# Mutating an antibody Fv against a cupin domain

## The starting design and how it sits

The starting design is an antibody Fv modelled against strands and loops of an (S)-ureidoglycine aminohydrolase cupin domain-containing protein from Rhodospirillales. All structures and changes in binding here are predictions, not measurements.

Target: MSAKLIRFGSNPPPVETGEPGNIVAGQPKTKLQNYYTDPTGQFFSGIWECSPGKWRVNYGEEEFCAILSGKAILTDSDGHAETFAAGDAFIIPKGFTGTWETVEAVRKWYAIFEPKS

Starting design: VH: EVQLVQSGAEVKKPGESLKISCKGSGYLLEYMYIGWVRQMPGKGLEWMGIIQVHKSDTRYSPSFQGQVTISADKSITTAYLQWSSLKASDTAMYYCARVIKTENGDLFVLWGQGTLVTVSS VL: DIVMTQTPLSSPVTLGQPASISCRSSQSLLNSNGVNALSWLQQRPGQPPRLLIYEASNRFSGVPDRFSGSGAGTDFTLKISRVEAEDVGVYYCMQTLQDPYTFGGGTKVEIK

Here is the predicted structure of the unmutated complex.
């Protein structure tokens, strides 16, 4: 039996709410609609939103991001910063350490691979 | 498939301690909440409490406050339900469930297979 | 505590015919966002519960469209438009408006 395609926007999952850990500034609030988790529980994809704020990150997973709206700044441990806005796509590789700052409320598509330990 | 796997059935005597487990997989740890629900033989469902696995923050139903301990080990994405001294009235099926928090309330979106606990002398 | 009352206790149904289950809460389940914090669960014989409907009327992922929920405030209904053999089991309503979360007593659907 073959798997079926999943269109974002069709039969949306419930919107999960959250707040990042390790907040440096602001009171960022997140919303998550995870449309797909593969049978092994290692691949996730969906839509994420975040209000303005800044927090420290240490990625144990690989993440693809496509910014639909808003503005974010990611700064690595060496202090090198990059700004991403609507239409930008990027990878946050496993082992990335630094900060995520939502400057203008962000909406993005994501795909995440989280390896089992 | 995303699953919650509970520890196996238990047969115990009154006064004995017990700790049962609920292991989650395949979900983002910061969004992982586990609720515990009791189903006594031939009866309905009773909410016991909920834990946020990442922070070990717990809430208990008043009926279960002080009667059980809900805890977690985030390093293995496992929640626990524990009794220090079992009673015969603790005989029941115990379910864990993955709970997601939404702006409109909590949803119990995925349930473990259950752990049958039998307490008899 | 919010008391959840289900009727009927048992609903024998001919295959392919509809079933309707009522749930009444002792107080309104309408939250501050104007949404009812009411879920419907299915428990097939020997199985754990399964989420069917949330927010009174939204079908959860993977739930067949023969299941529908309606109602608001204190009165809610779960309908199965055409009962299939796999629909045998006990159905529970559940409120998550406030602690402690509470369930209805259950409604058994069975094939006659």
């Amino acid at each position: 039996m073959s798997a079926k395609l999943i269109r974002f926007g069709s039969n949306p999952p419930p919107v999960e709410t959250g707040e990042p850990g390790n907040i440096v500034a602001g009171q960022p609030k997140t919303k998550l609609q995870n449309y797909y988790t593969d049978p092994t529980g290692q691949f996730f994809s969906g839509i994420w939103e975040c209000s303005p704020g800044k927090w420290r990150v240490n990625y144990g997973e690989e993440e693809f991001c496509a910014i639909l709206s808003g503005k974010a700044i990611l700064t690595d441990s060496d202090g090198h910063a990059e700004t991403f806005a609507a239409g930008d796509a990027f990878i946050i590789p496993k082992g990335f350490t630094g900060t995520w700052e939502t400057v203008e409320a962000v909406r993005k598509w994501y795909a995440i691979f989280e390896p089992k330990s | 498939e995303v699953q919650l796997v509970q520890s196996g059935a238990e047969v115990k005597k009154p006064g004995e301690s017990l700790k049962i487990s609920c292991k989650g997989s395949g979900y983002l740890l910061e969004y992982m909440y586990i609720g515990w629900v009791r189903q006594m033989p031939g009866k309905g469902l009773e909410w016991m409490g909920i834990i946020q696995v990442h922070k070990s923050d717990t809430r208990y139903s008043p009926s279960f406050q002080g009667q059980v301990t809900i805890s977690a080990d985030k390093s293995i994405t496992t929640a626990y339900l524990q009794w220090s001294s079992l009673k015969a009235s603790d005989t029941a099926m115990y379910y864990c469930a993955r709970v997601i928090k939404t702006e409109n309330g909590d949803l119990f979106v995925l349930w473990g297979q259950g752990t049958l606990v039998t307490v008899s002398s | 505590d919010i008391v959840m009352t289900q009727t009927p206790l048992s609903s024998p149904v001919t295959l392919g015919q509809p079933a309707s289950i009522s749930c009444r809460s002792s107080q309104s389940l309408l939250n501050s966002n104007g949404v009812n914090a009411l879920s419907w669960l299915q428990q097939r014989p020997g199985q754990p519960p399964r989420l069917l409907i949330y927010e009174a009327s939204n079908r959860f992922s993977g739930v067949p469209d023969r299941f529908s929920g309606s109602g608001a405030g204190t009165d809610f209904t779960l309908k199965i438009s055409r009962v299939e053999a796999e629909d045998v089991g006990v159905y529970y309503c559940m409120q998550t408006l406030q602690d402690p979360y509470t369930f209805g007593g259950g409604t058994k659907v069975e094939i006659k």

Numbering is sequential along each chain, not by an antibody scheme.

In CDR-H1, heavy-chain Tyr27 hydrogen-bonds to target Glu16, and heavy-chain Leu28 rests on target Phe44. Heavy-chain Tyr31 lies against target Thr17 and Leu32 and hydrogen-bonds to Thr30. In CDR-H3, heavy-chain Arg98 and Glu103 form salt bridges with target Glu16 and Lys31, respectively. Heavy-chain Ile100 and Leu107 join light-chain Tyr54 and Phe60 around target Pro14.

## CDR-H3 and the light-chain framework

Step 1 puts leucine in place of heavy-chain Glu103 and tryptophan in place of light-chain Tyr54. Predicted affinity increases. The leucine trades the salt bridge with target Lys31 for packing against Thr17, while the larger framework ring reaches target Pro13 as well as Pro14. CDR-H1 contacts also rearrange, so the source of the gain is unclear. This variant becomes the current lead.

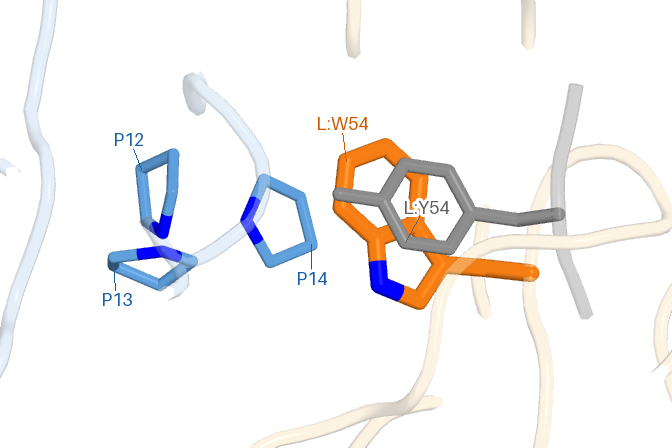
Tryptophan in place of light-chain Tyr54 beside target Pro12, Pro13 and Pro14, with the old side chain gray, the new one orange and target residues blue. Each close-up shows one of several predicted models, with close polar atoms joined by dashes; a bond that most other predictions lack is treated as absent in the text.

## CDR-H1 and the neighboring loops

Step 2 tries proline in place of heavy-chain Gly26, phenylalanine in place of Tyr27 and threonine in place of Ile100. The combination is predicted to weaken binding greatly. Both CDR-H1 positions lose backbone hydrogen bonds to target Glu114. Phenylalanine still meets target Phe44 and Ile112 but has no hydroxyl to bond with Asn34, and threonine keeps only target Glu16. The missing hydrogen bonds plausibly contribute.

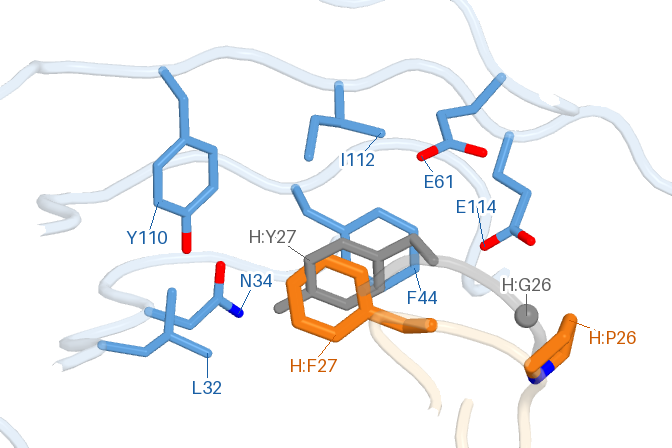
Phenylalanine in place of heavy-chain Tyr27 and proline in place of Gly26, near target Asn34, Phe44, Ile112 and Glu114.

Step 3 brings phenylalanine in place of heavy-chain Tyr31, alanine in place of heavy-chain Ile100 and tyrosine in place of light-chain Trp54. Together they are predicted to strengthen binding. Heavy-chain Tyr31 lies along the target loop from Glu19 to Gly21, bonding to its backbone. Phenylalanine instead settles among the strands, against target Glu16 to Gly18, Thr30 to Leu32 and Trp48, perhaps because it has no hydroxyl to satisfy.

The alanine keeps target Glu16 but releases Pro14, which the restored tyrosine still covers. Heavy-chain Glu30 and His54 gain hydrogen bonds to target Thr30 and the Gly21 backbone, respectively. All three mutations pass into the current lead, their individual shares unknown.

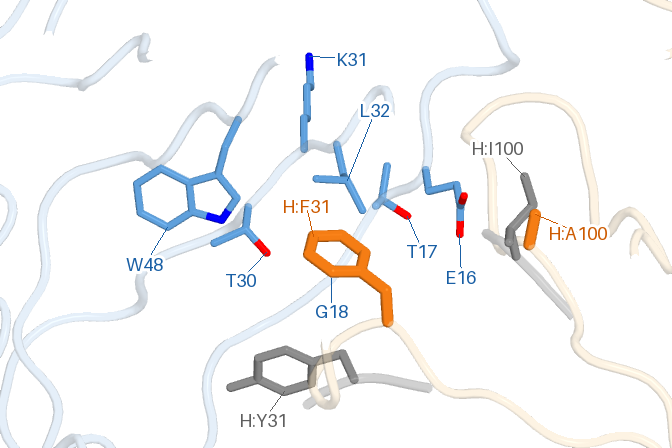
Phenylalanine in place of heavy-chain Tyr31 and alanine in place of Ile100 near target Glu16, Leu32 and Trp48, with the old binder laid onto the new pose.

Step 4 puts tyrosine in place of heavy-chain Phe31 and serine in place of Lys101. Predicted affinity decreases sharply. The tyrosine hydrogen-bonds to target Thr30 but no longer packs against Thr30, Lys31 or Trp48. Serine preserves the backbone bonds to target Thr17. The contacts point toward the hydroxyl, although losing the lysine may also matter.

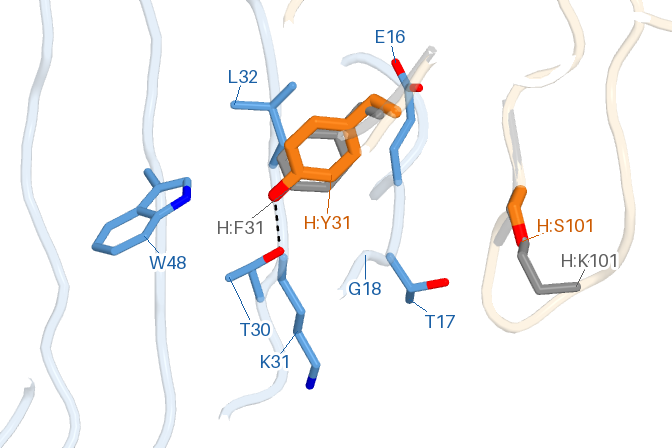
Tyrosine in place of heavy-chain Phe31 and serine in place of Lys101, with target Thr17, Thr30, Lys31 and Trp48.

Step 5 repeats those two mutations and adds isoleucine in place of heavy-chain Val53, in CDR-H2. Predicted affinity again decreases relative to the current lead, though less steeply. The tyrosine sits as before, and serine adds a side-chain hydrogen bond to target Thr17. Neither valine nor isoleucine touches the target consistently, so any softening of the loss is presumably indirect.

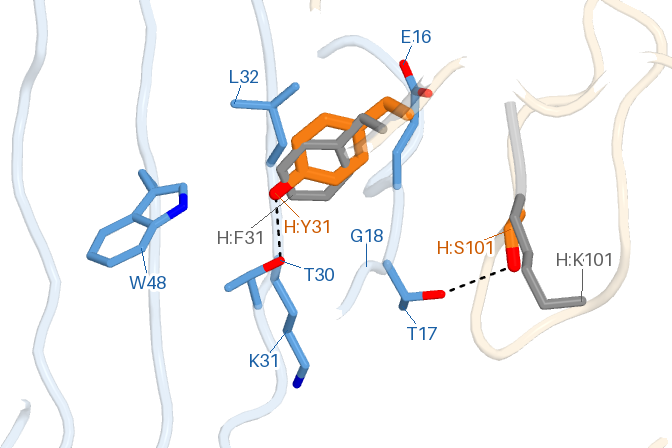
Tyrosine in place of heavy-chain Phe31 and serine in place of Lys101, beside target Glu16, Thr17, Thr30 and Leu32.

Step 6 has asparagine in place of heavy-chain Gly26, aspartate in place of heavy-chain Phe31 and valine in place of light-chain Tyr54. These are predicted to weaken binding substantially. Aspartate abandons the ring's strand contacts and only grazes target Glu19, valine scarcely reaches target Pro14, and asparagine finds no lasting partner. A short acid seems ill suited to replace a packed ring near the target's glutamates.

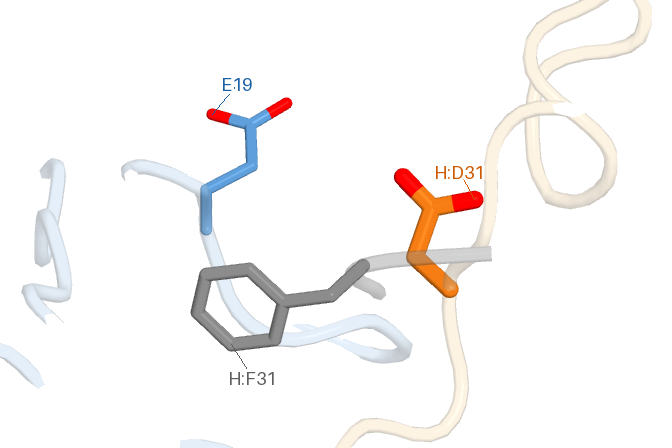
Aspartate in place of heavy-chain Phe31 near target Glu19, with the old binder superposed on the new pose.

## Around target Glu16 and Phe44

Step 7 combines phenylalanine in place of heavy-chain Tyr27, lysine in place of heavy-chain Arg98 and arginine in place of light-chain Tyr54. A large decrease in predicted affinity follows. In the current lead, heavy-chain Tyr27 hydrogen-bonds to target Glu16 and lies against Glu16, Leu32 and Asn34. Phenylalanine merely brushes target Phe44 and Glu114, suggesting that the hydroxyl helps seat the ring. Lysine retains the salt bridge to target Glu16, and the new arginine still meets target Pro14.

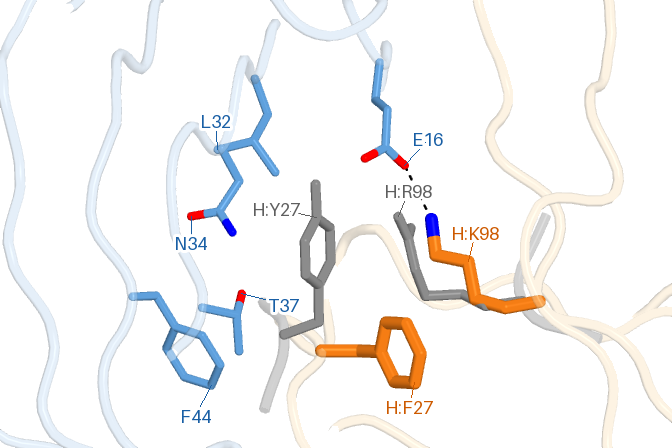
Phenylalanine in place of heavy-chain Tyr27 and lysine in place of Arg98, near target Glu16, Leu32, Asn34 and Phe44.

Step 8 introduces tryptophan in place of heavy-chain Leu28, glutamate in place of His54 and tryptophan in place of Thr102. Predicted affinity decreases steeply. Beforehand, the leucine nestles among target Leu32, Phe44, Tyr110 and Ile112, the histidine bonds to target Gly21, and the threonine touches target Val15. The variant cannot be placed reliably on the target, so crowding by the tryptophans is only a guess.

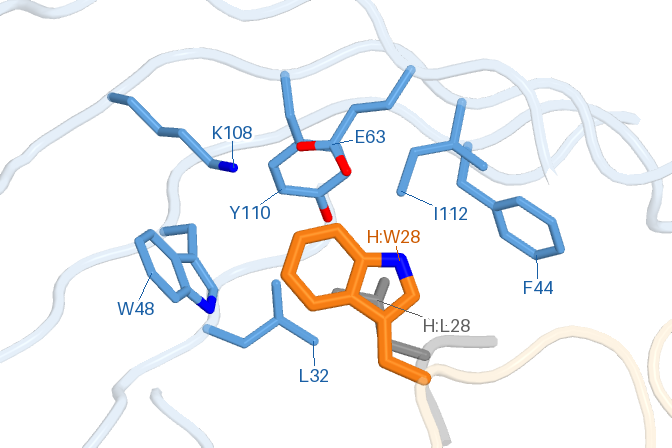
Tryptophan in place of heavy-chain Leu28, with target Leu32, Phe44, Tyr110 and Ile112.

## CDR-H3 and CDR-H2

Step 9 uses lysine in place of heavy-chain Arg98, asparagine in place of Ala100 and tryptophan in place of Leu107. The set is predicted to weaken binding. Lysine and asparagine maintain the contacts with target Glu16, but tryptophan loses the leucine's hold on target Pro14. That lost nonpolar packing may account for part of the decline.

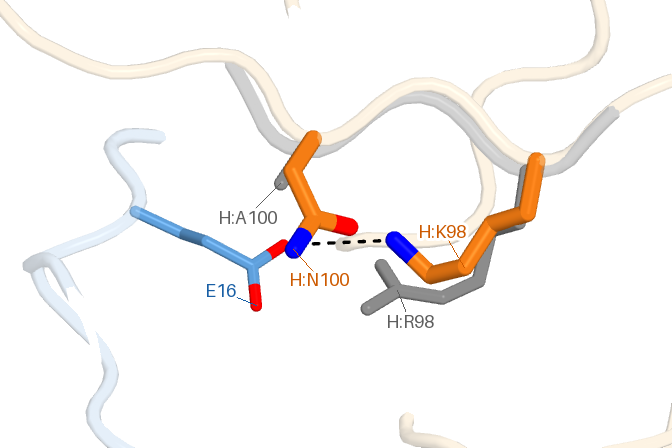
Lysine in place of heavy-chain Arg98 and asparagine in place of Ala100, beside target Glu16.

Step 10 tries tyrosine in place of heavy-chain Phe31, aspartate in place of His54 and glutamate in place of Lys101. Predicted affinity decreases. Tyrosine again gains a bond to target Thr30 while losing Lys31 and Trp48. Aspartate drops the hydrogen bond to target Gly21, whereas glutamate keeps the backbone pairing with target Thr17. Each return to this tyrosine has also removed heavy-chain Lys101, so their effects remain entangled.

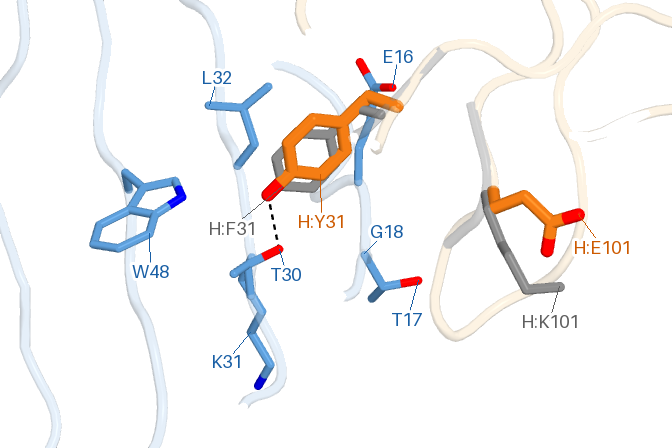
Tyrosine in place of heavy-chain Phe31 and glutamate in place of Lys101, near target Thr17, Thr30, Lys31 and Trp48.

Step 11 puts aspartate in place of heavy-chain His54, glutamate in place of heavy-chain Leu103 and threonine in place of light-chain Asn58. Predicted affinity increases. Glutamate exchanges packing against target Thr17 for the original salt bridge with Lys31. Aspartate again loses the bond to target Gly21, but neighboring heavy-chain Lys55 now bonds to the backbone of target Glu19. The CDR-L2 position makes no consistent contact either way.

The charge pair may help, although step 1 gained without it. All three mutations are carried into the current lead.

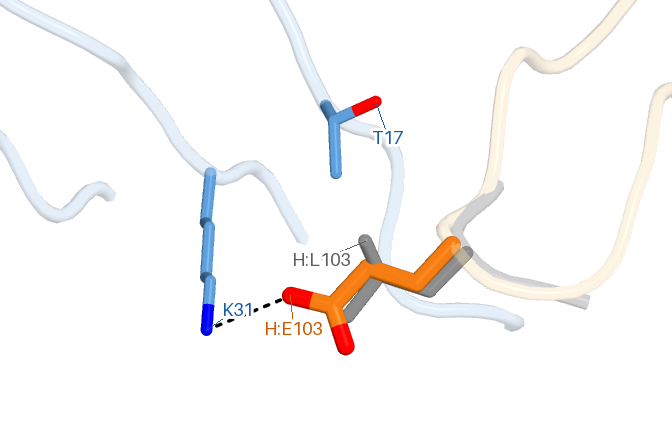
Glutamate in place of heavy-chain Leu103, with target Thr17 and Lys31.

## CDR-H1 on the target strands

Step 12 brings asparagine in place of heavy-chain Gly26, methionine in place of Leu28 and serine in place of Asp54. This is predicted to weaken binding. The glycine's backbone bond to target Thr37 disappears, and methionine keeps target Leu32 but misses Phe44, Tyr110 and Ile112. Branched leucine may fit this hydrophobic patch better. Serine has no stable partner, and heavy-chain Lys55 loses its bond to target Glu19.

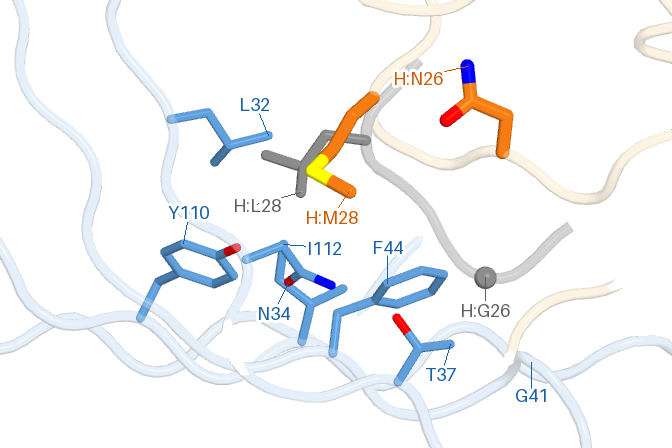
Methionine in place of heavy-chain Leu28 and asparagine in place of Gly26, near target Leu32, Thr37, Phe44 and Ile112.

Step 13 pairs phenylalanine in place of heavy-chain Tyr27 with leucine in place of Phe31. Predicted affinity decreases. The pose shifts, and the new ring, unable to hydrogen-bond to target Glu16, lies against Phe44, Glu61, Tyr110 and Ile112. The new leucine retains only target Leu32, while heavy-chain Leu28 loses target Leu32 and Phe44. Either mutation could be unsettling the loop.

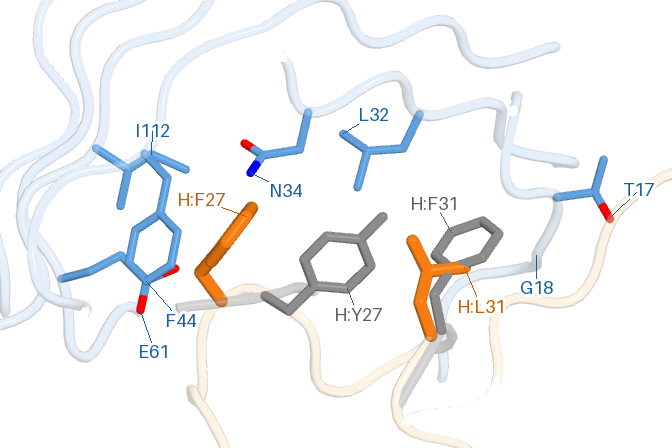
Phenylalanine in place of heavy-chain Tyr27 and leucine in place of Phe31 near target Leu32, Phe44 and Ile112, with the old binder laid onto the new pose.

Step 14 has glutamine in place of heavy-chain Tyr27 and asparagine in place of Glu103. The pair is predicted to weaken binding. The Fv shifts again, with glutamine leaving the tyrosine's site for target Glu114. Neutral asparagine cannot form the salt bridge to target Lys31 and only skims Thr17. Both losses plausibly count.

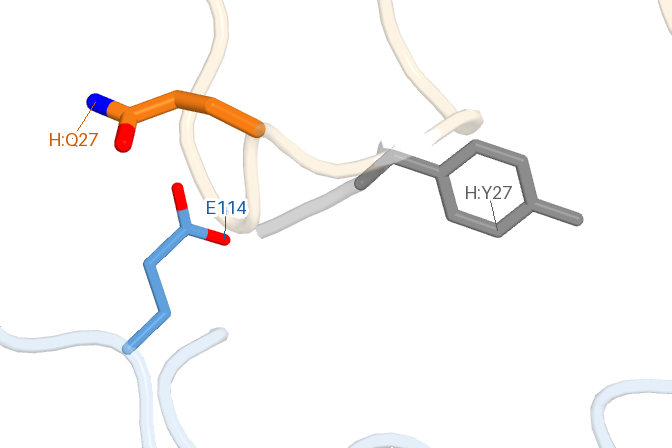
Glutamine in place of heavy-chain Tyr27 beside target Glu114, with the old binder superposed on the new pose.

## The whole interface

The step 11 variant ranks best overall, with predicted affinity far above that of the start. It differs from the start by heavy-chain Phe31, Ala100 and Asp54 and light-chain Thr58, and its interface is modelled with confidence.

Final design: VH: EVQLVQSGAEVKKPGESLKISCKGSGYLLEFMYIGWVRQMPGKGLEWMGIIQVDKSDTRYSPSFQGQVTISADKSITTAYLQWSSLKASDTAMYYCARVAKTENGDLFVLWGQGTLVTVSS VL: DIVMTQTPLSSPVTLGQPASISCRSSQSLLNSNGVNALSWLQQRPGQPPRLLIYEASTRFSGVPDRFSGSGAGTDFTLKISRVEAEDVGVYYCMQTLQDPYTFGGGTKVEIK

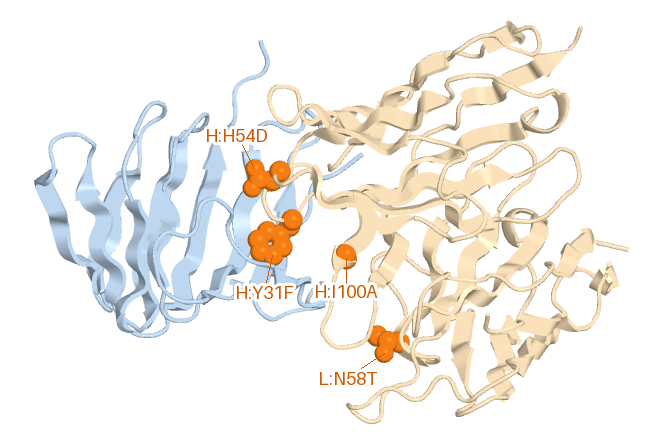
The final complex, with the target pale blue, the binder pale orange and side chains that differ from the start as orange spheres.

## What this target wants

The predictions favor a closely fitted CDR-H1. Heavy-chain Gly26 offers its backbone to target Thr37, and heavy-chain Tyr27 supplies both a ring and a hydroxyl for target Glu16. Heavy-chain Leu28 fits the hydrophobic patch around target Phe44, while heavy-chain Phe31 lays a nonpolar ring against target Glu16 to Gly18 and Leu32.

In CDR-H3, they favor positive heavy-chain Arg98 and small Ala100 beside target Glu16, heavy-chain Lys101 pairing its backbone with target Thr17 and, less clearly, acidic heavy-chain Glu103 facing target Lys31. Heavy-chain Leu107 and light-chain Tyr54 and Phe60 give target Pro14 a hydrophobic cover.

They disfavor variants that replace heavy-chain Gly26, strip the hydroxyl or ring from Tyr27, make Phe31 polar or smaller, or swap Leu28 or Leu107 for longer or bulkier side chains. Because the mutations come in groups, these preferences are inferred from combinations and remain uncertain for any single position.